The target was an NYN domain-containing protein from Suessiales.

Target sequence: MAKRCTLLMDSDVHGPPSWPVALEVVRSEGSLVSASIFIAEGTGFTMDTDWGKRLQELGIEPKVVPAKEASIELCAEAMRLVMEEDVNVVCLAVKEDDFATLSQKLRTAGNTAGKQFSILEIGSLGDS

Starting nanobody (VHH), numbered sequentially along the chain: QVQLVESGGGSVQPGGSLRLSCVVSGYTSSVFYMGWFRQVPGKGLEWVSGIIRISGIKYYADSVKGRFTISQDNAKNTVYLQMNSLKPEDTAMYYCAALLYAIAVGTYQPYWGKGTQVTVSS

Predicted complex (target, then binder):
């Protein structure tokens, strides 16, 4: 079965130097269907910033969300991709403390939807 | 236990050259990525260069393109950073970082060295 992968990143711990590395991890796992990064409101991000230009160059879609809603929005996008784009590998580049909680939420949602997919953790190079 | 050890730092005059090395040891997993970061006092961490072991793709920050060259010796799990035409603004603590695929847990995990100082002054 061909692996169809998505990359979902939390901008709090994954800045520009880690973005190309995360993409290469996903490409080593299978075909990249999409890549998104979740950015909290109030951080000063716009599409005109160096971040916005770099994200566009790399093909990573920025998703600006209220700070406390990043986990909900990330899970919603993951399930949309699983349900609508036949994604079967969800690659998470998030805070280490968040990974277990997000994985459990996604597995629960997948079981409810009758969908099978695997979840892969990508550790942050800025989390030394 | 995984360890990254940098070497090759020191002091040079502007226009000089240095070669940094980073050796990864103590691993039971595949080394996927190795790279260099630097930190100038009073500034944040800056990515300098990196190499993805499997694909061989090399990356450079704009500030070092044409002056720095990253290379690897896969037999020794070592990465090198050849730094030519050094400028005072290259003065920083240089850190090696690696991303390893940990088969036992199925994750890509980051590791950092302790750093090596590079000082470029006239």
């Amino acid at each position: 079965m061909a692996k169809r992968c998505t990359l979902l990143m939390d901008s709090d711990v994954h800045g520009p130097p880690s973005w190309p590395v995360a993409l290469e991890v996903v490409r080593s796992e299978g075909s990249l269907v999409s890549a998104s990064i979740f950015i909290a409101e109030g951080t000063g991000f716009t599409m005109d910033t160096d971040w916005g230009k770099r994200l566009q160059e790399l093909g990573i879609e920025p998703k600006v969300v209220p700070a406390k809603e990043a986990s909900i929005e990330l899970c919603a996008e993951a399930m949309r991709l699983v349900m609508e784009e036949d994604v079967n590998v969800v690659c998470l580049a998030v805070k280490e403390d968040d990974f277990a909680t997000l994985s459990q939420k996604l597995r629960t949602a997948g079981n409810t939807a009758g969908k099978q997919f695997s979840i892969l953790e990508i550790g942050s190079l800025g989390d030394s | 236990q995984v360890q990254l050890v940098e070497s090759g730092g020191g002091s040079v005059q502007p226009g000089g050259s240095l070669r940094l090395s980073c050796v990864v040891s103590g691993y039971t997993s595949s080394v996927f990525y190795m790279g260099w970061f630097r930190q100038v006092p009073g500034k944040g961490l800056e990515w300098v260069s990196g190499i993805i072991r499997i694909s061989g793709i090399k990356y450079y920050a704009d500030s070092v393109k044409g002056r720095f060259t990253i290379s690897q010796d896969n037999a020794k799990n070592t990465v090198y950073l050849q730094m030519n035409s050094l400028k005072p603004e290259d003065t920083a603590m240089y850190y090696c970082a690696a991303l390893l695929y940990a088969i036992a847990v199925g994750t890509y995990q980051p590791y950092w060295g302790k750093g090596t100082q590079v000082t470029v002054s006239s």

All structures here were computed rather than measured, so every effect on binding should be read as a prediction.

## Round 1: T107Y + Y108T

The paired replacement T107Y + Y108T had a negative predicted effect relative to the starting design. In the binder's CDR3, Thr107 had rested against target Glu121. Its neighbour Tyr108 had contacted target Val25, hydrogen-bonded to Glu29, and formed backbone-to-backbone hydrogen bonds with Glu121 and Gly123.

With the two side chains exchanged, the binder could not be placed reliably on the target. Threonine was probably too short to reach Glu29 as tyrosine had, but this round could not separate the two replacements. The starting design remained the running best.

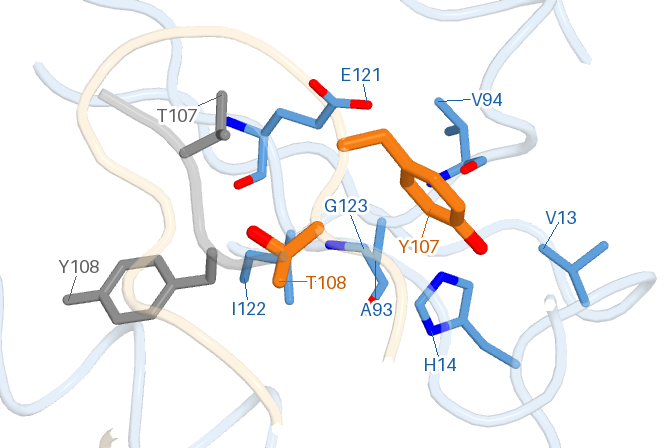
T107Y + Y108T is laid onto the earlier design's pose, with old side chains in gray, new ones in orange, and target residues, including Glu121, Ile122 and Gly123, in blue. Here and below, any dashes link polar atoms that lie close in one sampled model; a bond that most other predictions lack is treated as absent in the text.

## Round 2: V105G

For V105G, the predicted effect was positive. Neither valine nor glycine at this CDR3 position made a lasting contact with the target, and elsewhere binder Trp112 lost its contact with target Ser128. The contacts therefore did not explain the gain. Glycine permits backbone angles that a branched residue disfavors, so it may have eased the shape of the loop. V105G was carried forward.

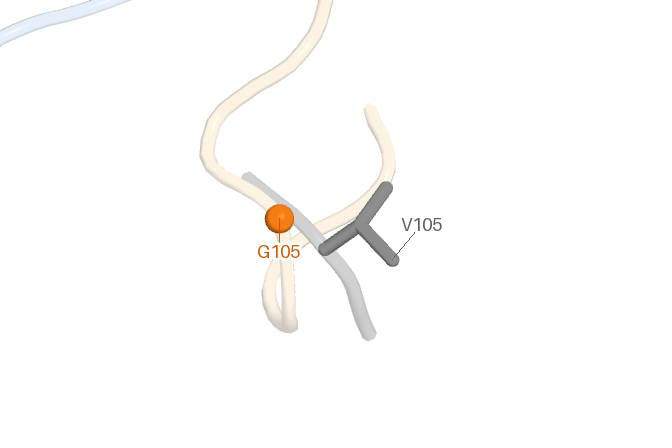
V105G is shown in close-up, with no target residue near enough to be drawn.

## Round 3: P110G

P110G produced a strongly negative predicted effect. Pro110, in CDR3, had lain against the target loop formed by Gly123, Ser124 and Leu125, whereas the glycine variant had no dependable binding pose. Proline supplies a compact nonpolar ring and restricts the backbone. Glycine does neither, so the replacement plausibly cost both contact surface and loop rigidity. The running best kept Pro110.

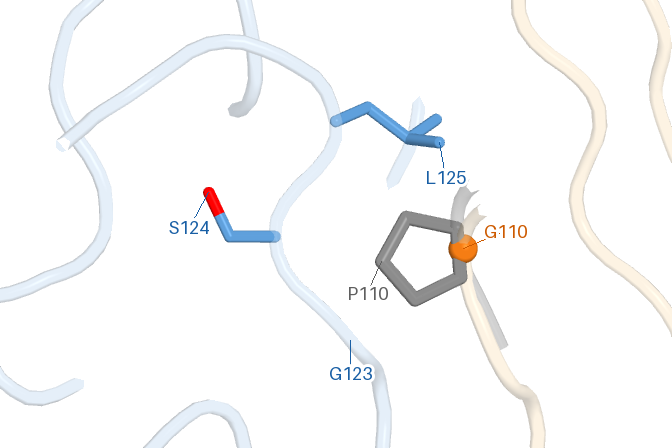
P110G is shown beside target Gly123, Ser124 and Leu125.

## Round 4: P110L

With P110L, the predicted effect was strongly negative. The fit of binder Pro110 against target Gly123, Ser124 and Leu125 gave way to an uncertain arrangement of the two chains. Since leucine offers ample nonpolar surface, hydrophobicity alone seemed insufficient here. Read alongside the glycine result, this suggested a need for proline's particular shape or backbone constraint. The replacement was dropped.

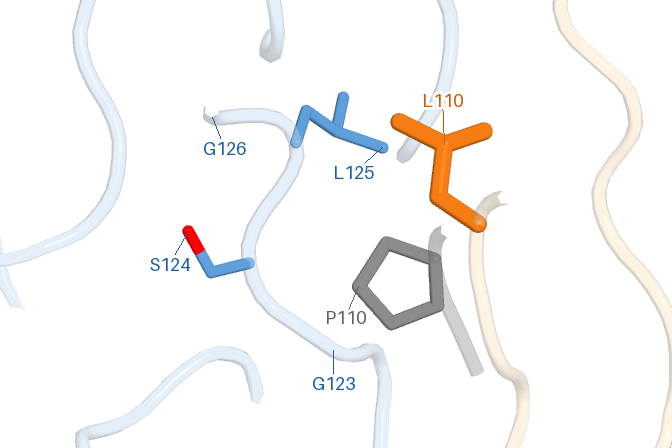
P110L appears with target Gly123, Ser124, Leu125 and Gly126.

## Round 5: T107Y

Made on its own, T107Y had a negative predicted effect. In the running best, Thr107 of CDR3 both touched target Glu121 and hydrogen-bonded to it. Tyrosine kept the contact but lost the hydrogen bond.

Both residues carry a hydroxyl group, but tyrosine holds it much farther from the backbone, probably too far for this partner. The result also meant that the decline in round 1 could not be assigned to Y108T alone. Thr107 was retained.

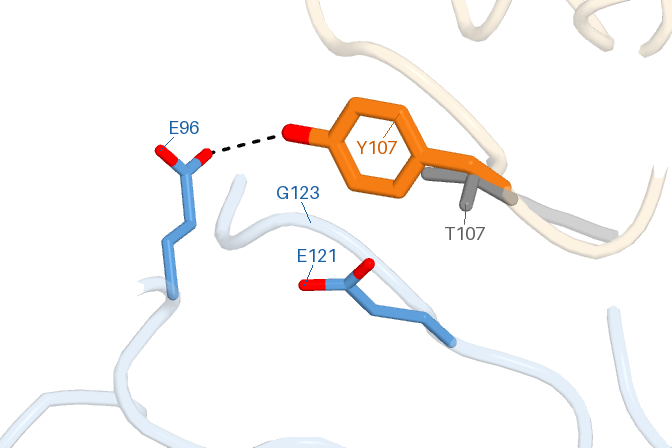
T107Y is drawn with target Glu96, Glu121 and Gly123.

## Round 6: L99F

The predicted effect of L99F was negative, and by a wide margin. Binder Leu99, near the beginning of CDR3, had nestled against target Val21 and Leu125, joining nonpolar surfaces from a helix and a loop. No trustworthy pose emerged with phenylalanine. Its broad, rigid ring may have been a poor match for a space that accommodated leucine. The running best was unchanged.

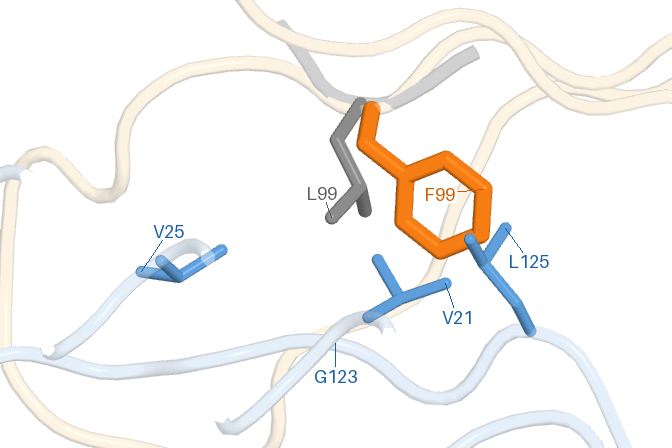
L99F is laid onto the earlier design's pose, among target Val21, Val25, Gly123 and Leu125.

## Round 7: V31T + P110L

Together, V31T + P110L gave a strongly negative predicted effect. Val31 in CDR1 had made no persistent target contact, while Pro110 in CDR3 had met target Gly123, Ser124 and Leu125. The position of the double variant on the target was unresolved.

P110L had already caused a large decline by itself and was a sufficient explanation. V31T evidently did not rescue it, but its own effect remained unknown. Neither replacement was kept.

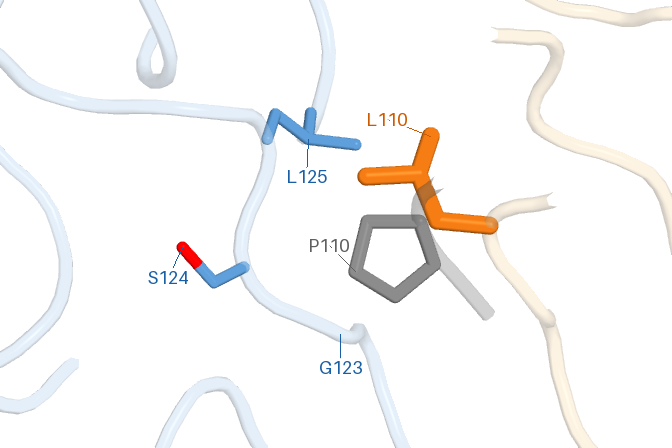
The P110L replacement of this pair is shown with target Gly123, Ser124 and Leu125.

## Round 8: Y108I

Y108I had a large negative effect on predicted binding. Binder Tyr108 had contacted target Val25 and Ile122 and hydrogen-bonded to Glu29, while its backbone paired with those of Glu121 and Gly123. One CDR3 residue thus engaged both a target helix and the end of a strand.

The isoleucine variant yielded no reliable complex. Isoleucine is nonpolar but lacks the ring, reach and hydroxyl of tyrosine, so it probably could not span the same surfaces. Tyr108 stayed in the running best.

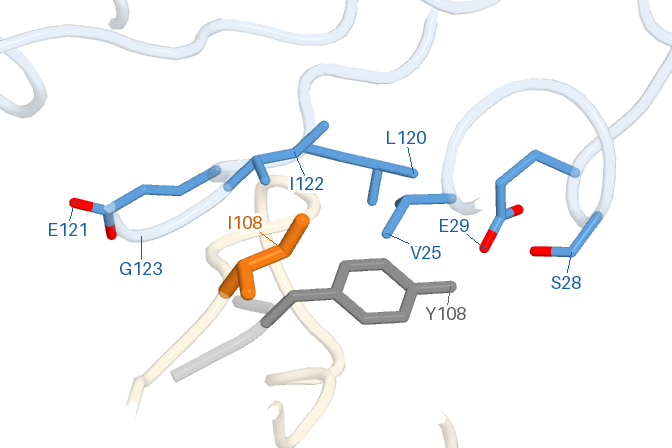
Y108I is overlaid on the earlier design's pose, near target residues including Val25, Glu29, Glu121, Ile122 and Gly123.

## Round 9: F32S + Y33W

For F32S + Y33W, the predicted effect was strongly positive. In CDR1, Phe32 had lain against target Glu24, Val25 and Ser28, and Tyr33 against Val21 and Leu125. Ser32 made no consistent contact. Trp33, however, kept both partners of the tyrosine, reached target Val25 and formed a hydrogen bond to Glu24. The binder's framework also gained contacts, Phe37 with target Val21 and Trp47 with target Val21 and Glu24.

Tryptophan combines a broad nonpolar face with a hydrogen-bond donor, which suits a helix bearing both valines and a glutamate. The smaller residue at position 32 may also have let that helix settle closer to the framework. Neither replacement was tried alone, so the gain belonged to the pair, and both entered the running best.

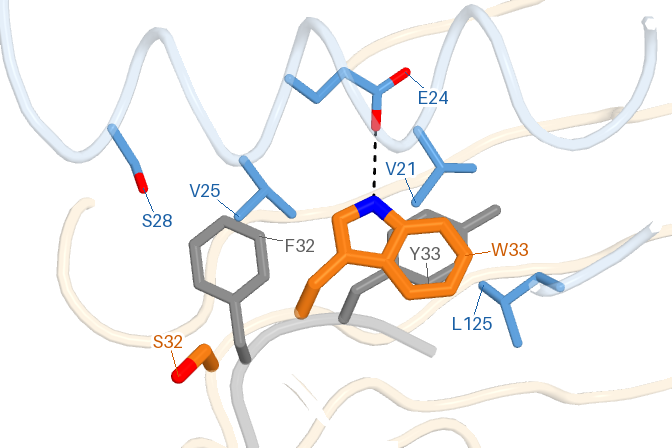
F32S + Y33W is shown with target Val21, Glu24, Val25, Ser28 and Leu125.

## Round 10: G105A

G105A was negative in its predicted effect. Glycine and alanine at this CDR3 position each only grazed target Phe99, so the contacts offered no explanation. Glycine had now been favored over both valine and alanine, consistent with a loop conformation that disfavored even a small side chain. The running best kept Gly105.

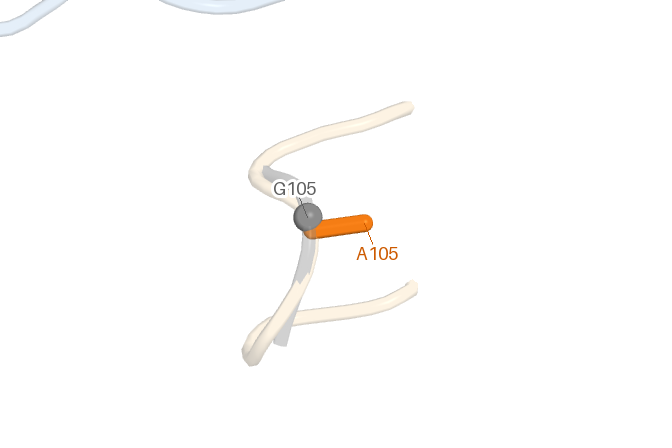
G105A is shown without target residues, as none lies close enough to be drawn.

## Round 11: P110I

A strongly negative predicted effect followed from P110I. Binder Pro110 had still rested on target Gly123, Ser124 and Leu125, and with isoleucine the binding geometry became uncertain. Glycine, leucine and isoleucine differ in size and branching, yet all fared much worse than proline. The simplest inference was that its ring, through fit or rigidity, supplied something they all lacked. The replacement was discarded.

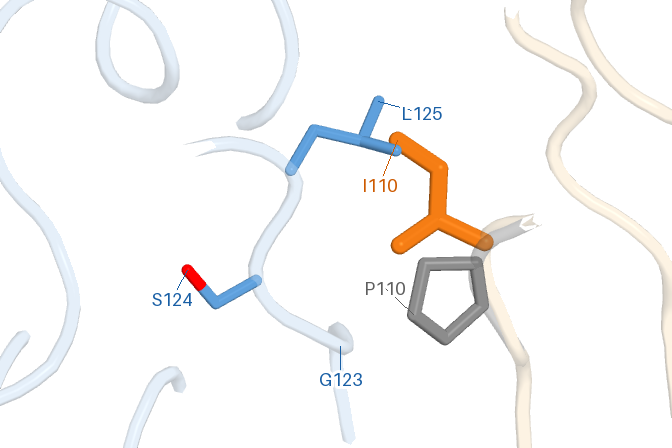
P110I is laid onto the earlier design's pose beside target Gly123, Ser124 and Leu125.

## Round 12: L99I

The replacement L99I had a strongly negative predicted effect. Leu99 of CDR3 had contacted target Leu125 in the running best, but the variant could not be positioned with confidence.

Isoleucine has the same atoms as leucine and branches one carbon nearer the backbone. Together with the phenylalanine result, this suggested that the position was sensitive to shape, and that even a conservative nonpolar exchange could disturb it. Leu99 was retained.

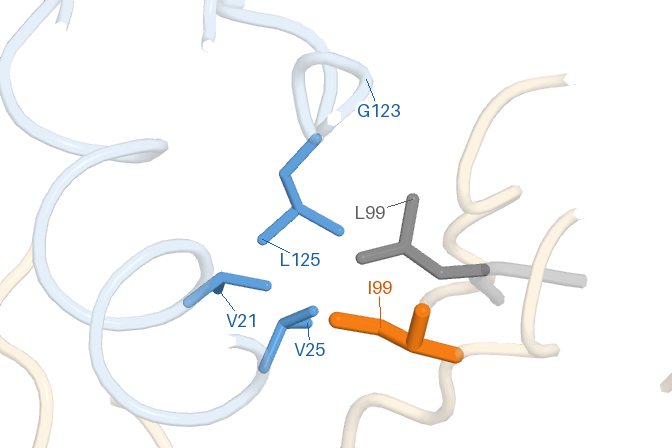
L99I appears among target Val21, Val25, Gly123 and Leu125.

## Round 13: Y101P + Y108R

When Y101P + Y108R was introduced, the predicted effect was strongly negative. Within CDR3, Tyr101 had leaned on target Leu120. Tyr108 had maintained its contacts with target Val25 and Ile122, its hydrogen bond to Glu29, and its backbone pairing with Glu121 and Gly123. The variant had no well-defined pose.

Arginine could in principle pair with Glu29, but it lacks an aromatic ring, while proline at position 101 could have distorted the loop. Either replacement, or both, might have been responsible, and neither was carried forward.

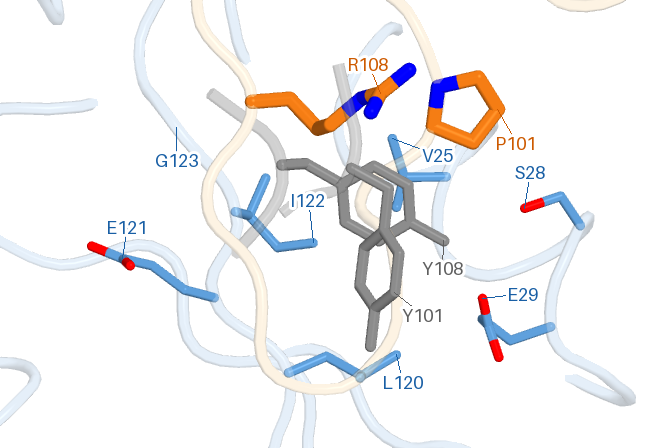
Y101P + Y108R is drawn with target residues including Val25, Glu29, Leu120, Glu121 and Ile122.

## Round 14: V31Q

V31Q had a positive effect on predicted binding. Val31 in CDR1 had no regular partner on the target, whereas Gln31 formed a hydrogen bond to target Glu29. Binder Leu99 also gained contacts with target Val21 and Gly123.

Glutamine is longer than valine and ends in an amide that can donate a hydrogen bond to a carboxylate. That reach probably turned an unused position into a useful polar contact. V31Q joined the running best.

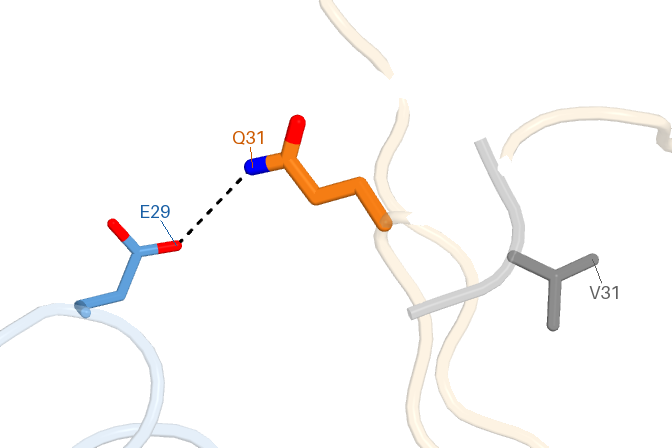
V31Q is shown with target Glu29, with the old binder laid onto the new pose.

## Round 15: G106R

The predicted effect of G106R was essentially neutral. Gly106 in CDR3 had formed a hydrogen bond between its backbone and that of target Glu121, and Arg106 preserved it. Because this bond used only main-chain atoms, the position apparently tolerated a long, charged side chain without benefiting from it. The running best kept Gly106.

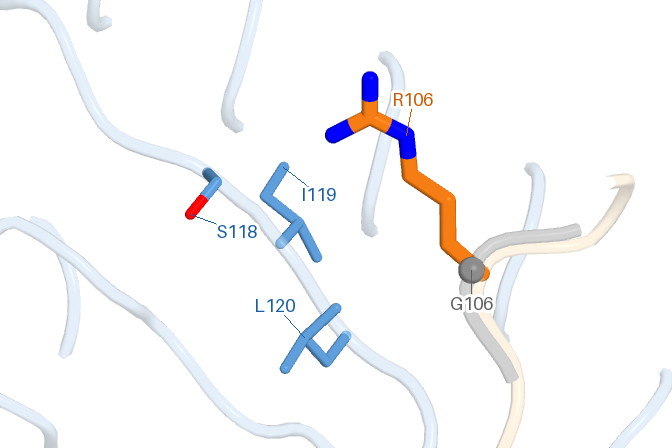
G106R is shown near target Ser118, Ile119 and Leu120.

## The resulting design

The best design overall carried V31Q + F32S + Y33W + V105G. Its predicted binding was far better than that of the starting design, and its interface was modeled with confidence.

Final sequence: QVQLVESGGGSVQPGGSLRLSCVVSGYTSSQSWMGWFRQVPGKGLEWVSGIIRISGIKYYADSVKGRFTISQDNAKNTVYLQMNSLKPEDTAMYYCAALLYAIAGGTYQPYWGKGTQVTVSS

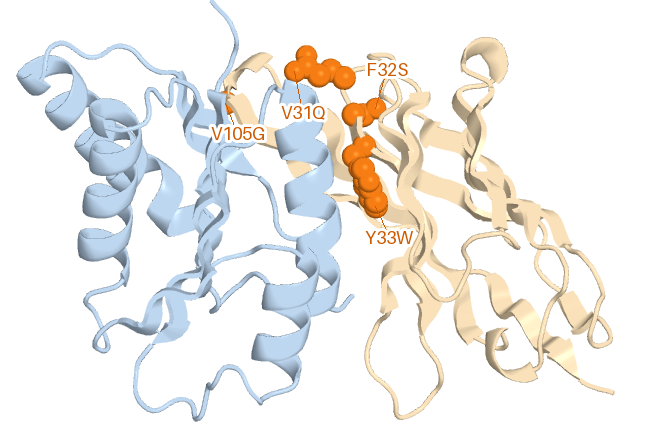
The whole final complex is shown with the target in pale blue, the binder in pale orange, and side chains that differ from the start as orange spheres.

## What the predictions favored

The predictions favored a binder that covered target Val21, Val25 and Leu125 with well-fitted nonpolar side chains while offering hydrogen bonds to Glu24, Glu29 and Glu121. In CDR1, this meant a long polar donor, Gln31, and a large aromatic donor, Trp33, accompanied by the small Ser32. Binder Phe37, Leu45, Trp47, Ile52, Tyr59, Ala97 and Trp112 supplied further contacts, although their preferences were not tested.

In CDR3, the favored residues were leucine at 99, a short hydroxyl-bearing threonine at 107, tyrosine at 108 and proline at 110. The backbone at binder positions 106 and 108 paired with target Glu121, and at 108 also with Gly123. Glycine was preferred at 105 despite making almost no contact, while 106 accepted arginine.

The predictions argued against adding a side chain at 105, placing a bulky tyrosine at 107, or giving up the rings of Tyr108 and Pro110. They also argued against treating nonpolar residues as interchangeable, since every alternative tried at binder positions 99 and 110 carried a large predicted cost.